A tryptophan sits at the very end of the target chain, offering a binder a broad aromatic ring beside a loop rich in glycine and serine. The target is a RapA2 cadherin-like domain-containing protein from Pseudomonadota, possibly a single domain of it, and the binder is a nanobody.

Target sequence: MTVTITGTNDVPVIGGVASGAVTEDASAPNLSTGGALTIADVDAGQSSFAAQASTGGSNGYGSFTLAADGSWSYTADNSQAAIQQLATGQTISDSFTAVSSDGTASQVVTVTITQVKRSVTASRQCRPTERPARW

Starting nanobody: ELQLVESGGGLVQAGGSLTVSCAASGDTSNIGRMGWSRQAPGKERELVAEILKSGSTLYADTVKGRFTISRDNAKNTLYLQMNSLKPEDTAMYYCAANTNVFNIPPEEHWGQGTQVTVSG

Co-folded model of the target and the binder:
């Protein structure tokens, strides 16, 4: 007797790193981060992602890329007024949606941008870079 | 194409209040965050306030506690309530918005501005 096992779940399973964080760096022209998503079809092995050459983040602070293999990156222009005017400990975010190549599975990827205190010695004060407003 | 039009500017006495508005029209379905910037004569444009689609807000230190940004997503209208106005608030006030579209680079859009003049 031959038993054929037919998979009942054709939806790919997405995993991996679906979040990122950057700390504002007064000296850097761009803030960037990245990660890798994974994707597998339980019955047929690995699937791929629909590539995104550039997608504006949900809040428009930066842009995302996604390769078919699940590698993603995020870049934001550090000169933006909203980033430069963050208070110490204040956070803003951006996100995009990764989609499987067959369109059946998706994952939101979220990046946070945080202003943090610089380390302070008794003889020094931390000063964030101040730029004219840009949006 | 998305268009932004500001209104409500004018002359006000120091200590007074004023509300400026920004109406979005045209291609409004993908508006993300919105905000206000201002430019005084001889100065660079500066961020005043922004509001995310979620309602979260960010203010410049110079206006915190005096200005309130809000948005009505059903009307596609952005507001800035300005209280306790000072002569240094005199500027052209600009509305801005970004759009968020799948697999398209981010785009920002600006209005033409509305003049606010605070006499003291």
């Amino acid at each position: 007797m031959t038993v054929t096992i037919t998979g009942t779940n054709d939806v790919p399973v997405i995993g991996g790193v679906a979040s990122g964080a950057v700390t504002e760096d007064a000296s850097a022209p761009n803030l960037s981060t990245g990660g890798a998503l994974t994707i597998a079809d339980v019955d047929a092995g690995q699937s791929s992602f629909a590539a995104q050459a550039s997608t504006g983040g949900s809040n428009g602070y930066g842009s995302f890329t996604l390769a078919a293999d699940g590698s993603w990156s995020y870049t934001a222009d550090n000169s933006q007024a909203a980033i430069q005017q963050l208070a110490t400990g204040q956070t803003i975010s951006d996100s995009f949606t990764a989609v499987s190549s067959d369109g059946t599975a998706s994952q939101v990827v979220t990046v946070t941008i945080t202003q943090v205190k610089r380390s302070v010695t008794a003889s020094r004060q931390c000063r964030p870079t101040e730029r004219p407003a840009r949006w | 194409e998305l268009q932004l039009v500001e209104s409500g500017g004018g002359l006000v006495q120091a200590g007074g209040s004023l509300t400026v508005s920004c109406a979005a029209s045209g291609d409004t379905s993908n508006i993300g965050r919105m905000g206000w910037s201002r430019q005084a004569p001889g100065k660079e444009r500066e961020l005043v306030a922004e509001i995310l689609k979620s309602g979260s807000t960010l203010y410049a230190d110079t206006v915190k506690g005096r200005f309130t940004i809000s948005r009505d997503n059903a009307k596609n209208t952005l507001y800035l309530q300005m209280n306790s106005l000072k002569p240094e608030d005199t500027a052209m006030y600009y509305c801005a918005a970004n759009t968020n579209v799948f697999n398209i680079p981010p785009e920002e859009h600006w209005g033409q501005g509305t003049q606010v003049t605070v006499s003291g």

Structures and outcomes here are computed, not measured, with each effect reflecting how a prediction model scores the interface. Numbering runs sequentially along each chain and follows no antibody scheme.

At the start, the nanobody's R33, A96, N98, E108 and W110 surround that tryptophan, W135, while its third binding loop, CDR3, follows the target loop from Q52 to G60. Each variant builds on the best design so far, and its mutations are kept only if it comes out ahead.

## Positions 58 and 108

What happens with L58W in CDR2 and E108L in CDR3? The variant comes out far behind in the prediction. Beforehand, L58 rests against target A82 and E108 against W135; afterward, the nanobody cannot be placed reliably. Either the added bulk or the lost charge could be responsible.

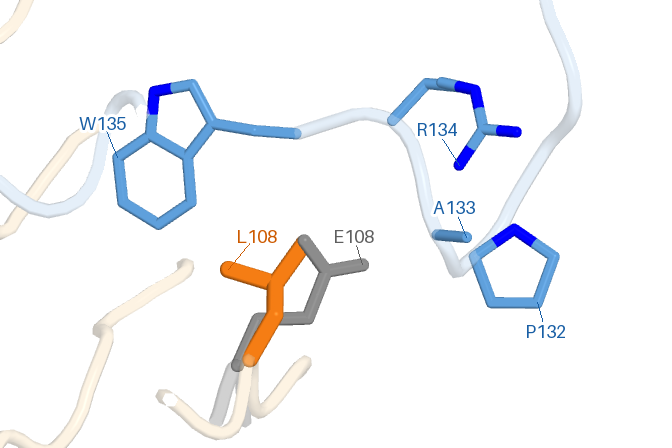
E108L is shown near target P132, A133, R134 and W135, with the old side chain gray, the new one orange and target residues blue. In every panel, a dashed line is a polar contact in that particular model; the discussion ignores those that don't recur across predictions.

## Position 101

How does V101R in CDR3 fare? It is predicted to improve binding greatly, and it is kept. Valine only grazes target T55, arginine only grazes T55 and G56, and binder L58 loses its contact with A82. A charged side chain may suit an exposed position better, but the contacts do not explain so large a gain.

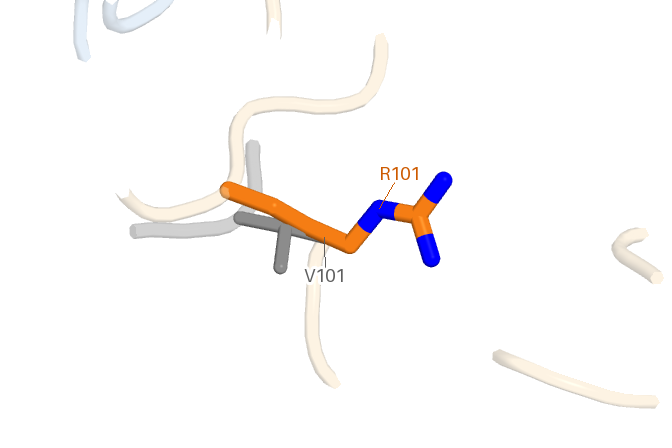
V101R is shown with no target residue close enough to be drawn.

## Positions 98 and 100

What if N98A and N100A shorten two CDR3 side chains? The pair is predicted to be helpful and is carried forward. A98 keeps target W135 but gives up G60, while A100 keeps S58 but gives up G56 and G57. Elsewhere, binder L52 gains contact with target I92, and L58 with A82. Methyl groups may fit this loop more easily than polar amides, though neither mutation can be credited alone.

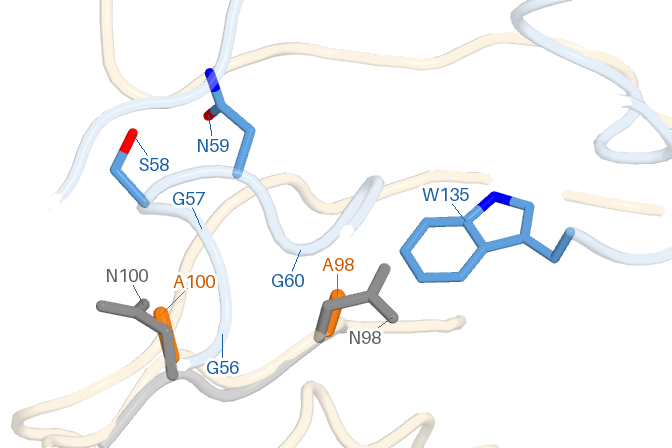
N98A and N100A are shown with target G56 through G60 and W135.

## Positions 97 and 102

Where do A97Y and F102H, both in CDR3, leave the design? It is superior by the score and becomes the best design so far. Tyrosine, like alanine, only brushes target W135, and histidine takes over phenylalanine's contact with Q52. New backbone hydrogen bonds join binder R33 to target N59 and binder R101 to target G56, while framework L47 trades packing against Q85 for W135. The pair may help by subtly reseating the nanobody.

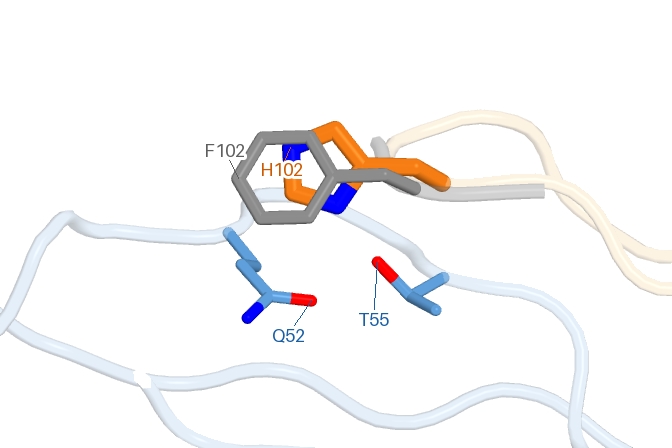
F102H is shown beside target Q52 and T55.

## Positions 58 and 98

What comes of L58R with A98V? The combination is predicted to be harmless, but it brings no gain and is not kept. L58, now lying against target Q90, gives way to an arginine that hydrogen-bonds to the backbone of A82. Valine touches G60 and W135, as A98 does by this stage. Two hydrogen bonds to target N59 disappear, so gains and losses may cancel.

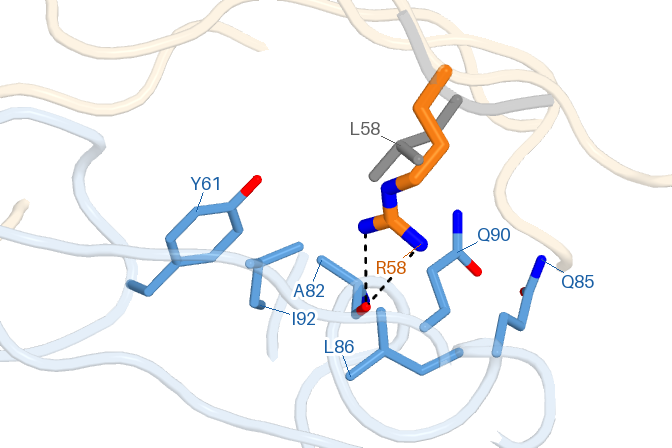
L58R is shown among target Y61, A82, Q85, L86, Q90 and I92.

## Positions 33 and 105

How about R33S in CDR1 with P105V in CDR3? Together they are predicted to impair binding severely. R33 hydrogen-bonds to target Q80 and the backbones of N59, G60 and W135, and also leans on Y61, while P105 rests on S54. The variant has no dependable placement. Serine is probably too short for that network, although losing proline's rigidity may also matter.

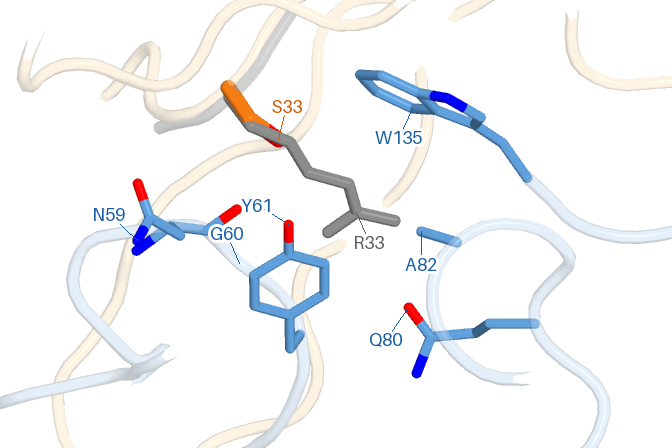
R33S is laid onto the earlier design's pose, near target N59, G60, Y61, Q80 and W135.

## Position 58

What does L58Y do alone? It comes out behind in the prediction. Leucine sits against target Q90, whereas tyrosine only skims Q90, T91 and I92. A rigid aromatic ring may settle here less readily than leucine or flexible arginine, a reading that also fits the variant containing L58W.

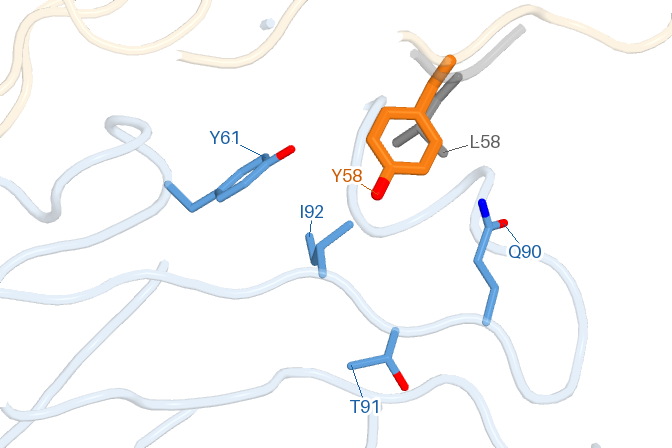
L58Y is shown with target Y61, Q90, T91 and I92.

## Position 100

And A100I in CDR3? It is predicted to be very harmful. Isoleucine keeps the contact with target S58 and adds G56, but binder R101 loses its backbone hydrogen bond to G56, and binder A98 parts from G60. The branched side chain seems to disturb the fit between the loops, so a contact gained at one residue can cost its neighbors theirs.

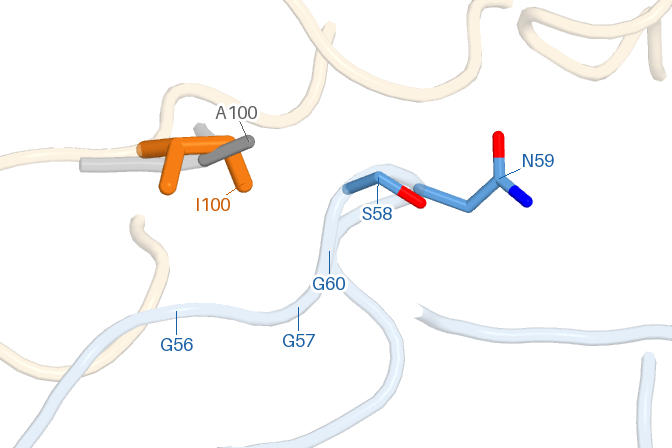
A100I is shown alongside target G56 through G60.

## Positions 97 and 104

What follows from Y97A and I104Y in CDR3? The variant is inferior by the score. Residue 97 still only brushes target W135, and Y104 preserves the backbone hydrogen bonds to S54 and G56. However, binder L47, A100 and P105 lose their packing against W135, S58 and S54, respectively. The fit appears looser, and either mutation could be the cause.

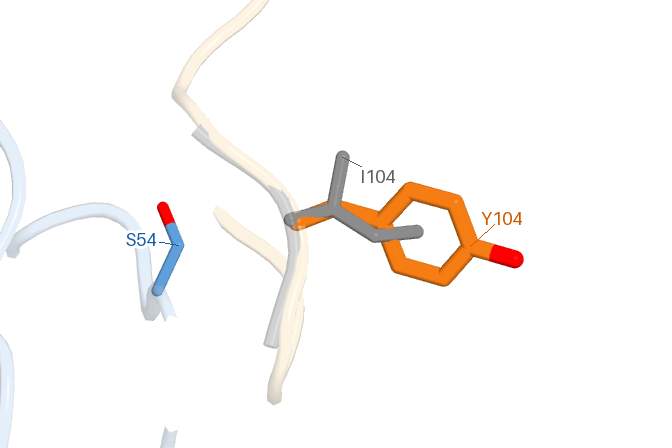
I104Y is shown next to target S54.

## Positions 33 and 97

How do two conservative mutations, R33K and Y97W, turn out? They fall far behind in the prediction, with no trustworthy arrangement of the complex. Lysine keeps the charge but lacks arginine's flat guanidinium group, which can donate hydrogen bonds in several directions. That may undo the network around target N59, G60 and W135, though a larger ring at 97, on the fringe of W135, could contribute.

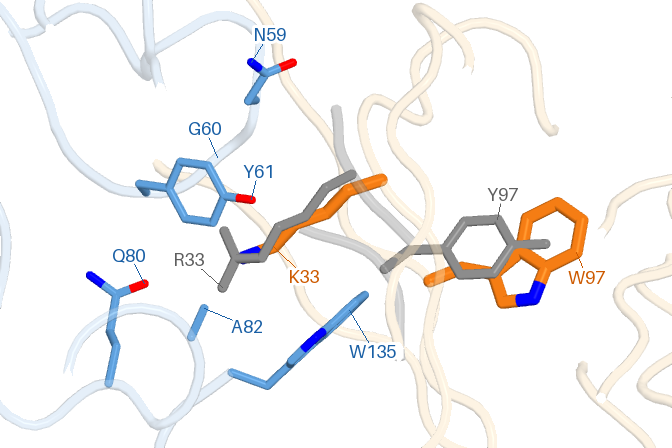
R33K and Y97W are shown with target N59, G60, Y61, Q80 and W135.

## Positions 97 and 102 again

What is the effect of Y97E with H102N? The pair is predicted to be strongly harmful. Y97 makes only glancing contact with target W135, and H102 lies against Q52; with both rings gone, the nanobody's position is uncertain. The rings may support the shape of CDR3, or a charge at 97 may be poorly accommodated.

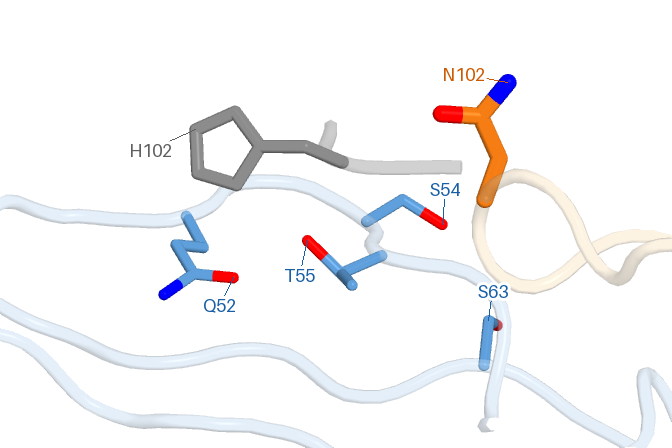
H102N is laid onto the earlier design's pose, near target Q52, S54, T55 and S63.

## Positions 33 and 102

What about R33Y together with H102Q? This variant is far inferior by the score, and no reliable complex emerges. Tyrosine is large, but its single hydroxyl is unlikely to replace arginine's bonds to target N59, G60, Q80 and W135. The histidine ring against Q52 goes too, so the two effects cannot be separated.

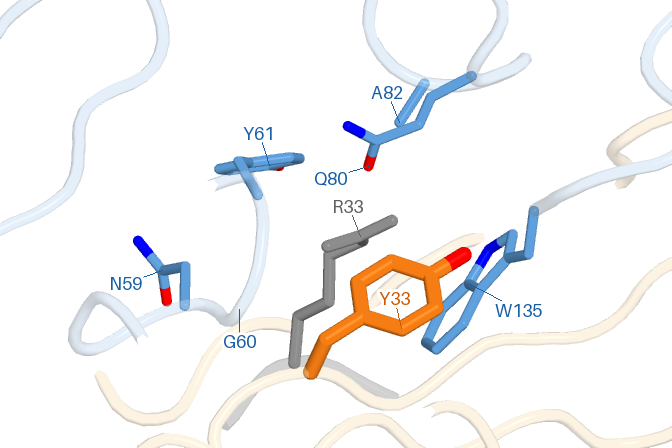
R33Y is laid onto the earlier design's pose, among target N59, G60, Y61, Q80 and W135.

## Positions 99 and 104

How does CDR3 take T99H and I104T? These mutations are predicted to impair binding greatly. T99 lightly touches target G57 and G60, whereas histidine finds no steady partner, and neighboring A98 loses G60. T104 retains the backbone bonds to S54 and G56. These modest changes do not account for the size of the drop.

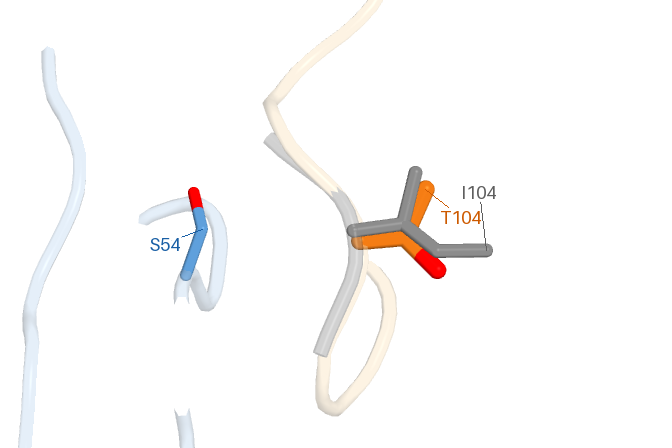
I104T is shown beside target S54.

## Positions 32 and 33

What if CDR1 carries both G32N and R33S? The prediction puts this variant far behind and gives it no clear placement. G32 lies at the edge of target S58 and N59, next to the R33 network. Every variant lacking that arginine fares similarly, which suggests it is important, although each carries a second mutation.

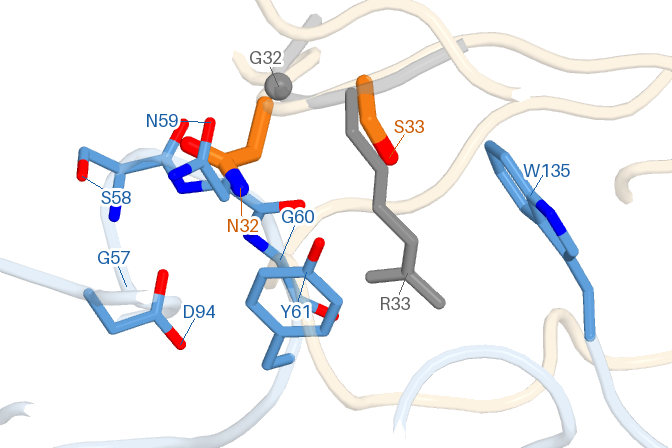
G32N and R33S are laid onto the earlier design's pose, near target G57 through Y61, D94 and W135.

## Position 53

Where does K53R in CDR2 land? It comes out about level in the prediction, so lysine stays. Both residues hydrogen-bond to target N59 through their own backbone, which may be why the exchange is tolerated. Arginine adds packing against S58 without evident benefit.

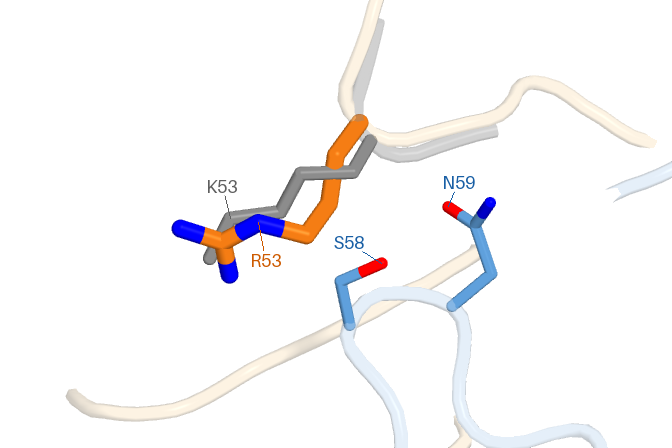
K53R is shown with target S58 and N59.

## Positions 53 and 100

What do K53I and A100G do together? They are predicted to be highly harmful. Before, K53 bonds to target N59 and A100 touches S58; after, the complex cannot be modeled with confidence. Glycine removes the contacting methyl group and may loosen CDR3, while isoleucine may strain CDR2.

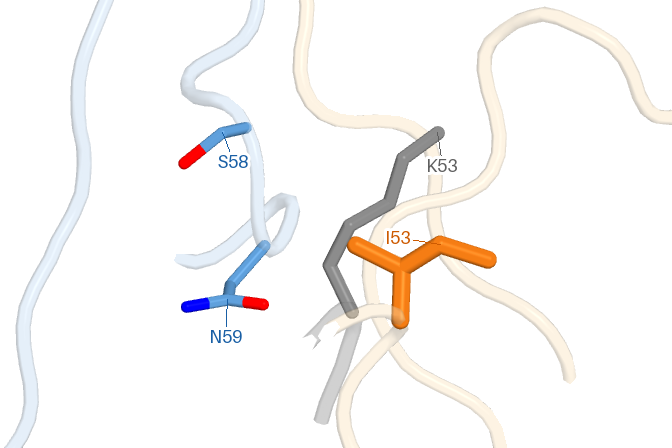
K53I is laid onto the earlier design's pose, beside target S58 and N59.

## Position 32

How does G32I in CDR1 fare by itself? By the score, it is greatly inferior. Glycine scarcely meets target S58 and N59, yet with isoleucine the nanobody finds no convincing position. There may be no room for a bulky side chain, or CDR1 may need a backbone shape that glycine adopts easily.

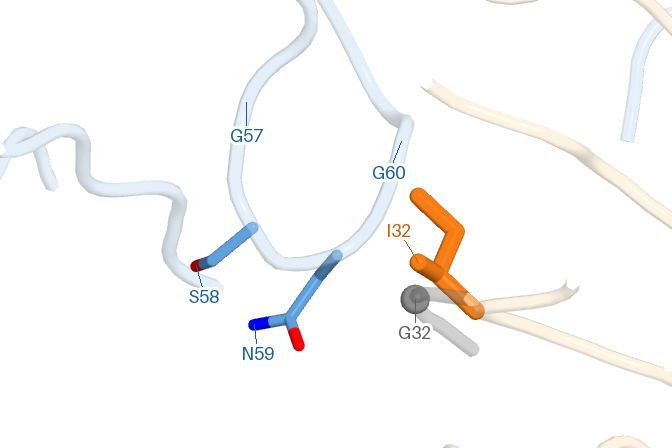
G32I is shown near target G57, S58, N59 and G60.

## Positions 34 and 97

What results from M34E in CDR1 and Y97K in CDR3? The pair is predicted to impair binding sharply. Both positions only graze target W135, before and after, but binder R33 and K53 each lose a backbone hydrogen bond to N59. Residue 34 usually points into a nanobody's core, so a charge there may unsettle the loops, though Y97K could share the blame.

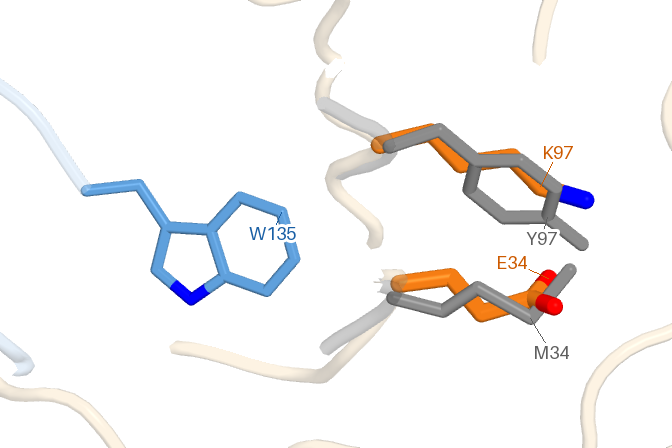
M34E and Y97K are shown with target W135.

## What the target asks of a binder

The best design overall carries A97Y, N98A, N100A, V101R and F102H. It comes out far ahead of the start, with a confidently predicted interface.

Final nanobody: ELQLVESGGGLVQAGGSLTVSCAASGDTSNIGRMGWSRQAPGKERELVAEILKSGSTLYADTVKGRFTISRDNAKNTLYLQMNSLKPEDTAMYYCAYATARHNIPPEEHWGQGTQVTVSG

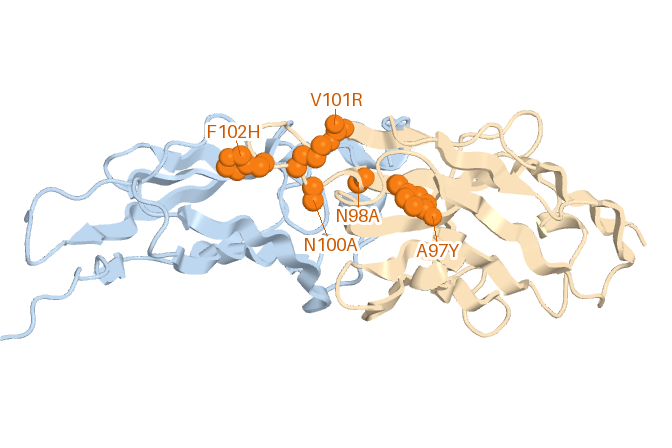
The whole final complex is shown with the target pale blue, the binder pale orange and the side chains that differ from the start as orange spheres.

The predictions favor a binder that holds both the terminal tryptophan and the glycine-rich loop. Arginine at binder position 33 links the two, hydrogen-bonding to the backbones of N59, G60 and W135. Nonpolar L47, A96, A98 and W110 enclose the tryptophan, while E108 bonds to its backbone and forms a salt bridge with target R134.

Along the loop, they favor a close backbone fit, with binder R101, N103 and I104 bonding to target A53 through G56 and prolines 105 and 106 packing alongside. The preferred side chains are glycine at 32, alanine at 100 and arginine at 101, the last being the only gain traced to a single mutation. Tyrosine at 97 and histidine at 102 are favored as a pair. In CDR2, E50 and L52 meet target Y61, and either lysine or arginine serves at 53.

The predictions argue directly against isoleucine at 32 or 100 and tyrosine at 58. On the less certain evidence of paired mutations, they also discourage replacing R33, putting glycine at 100, or placing a charge at 34 or 97.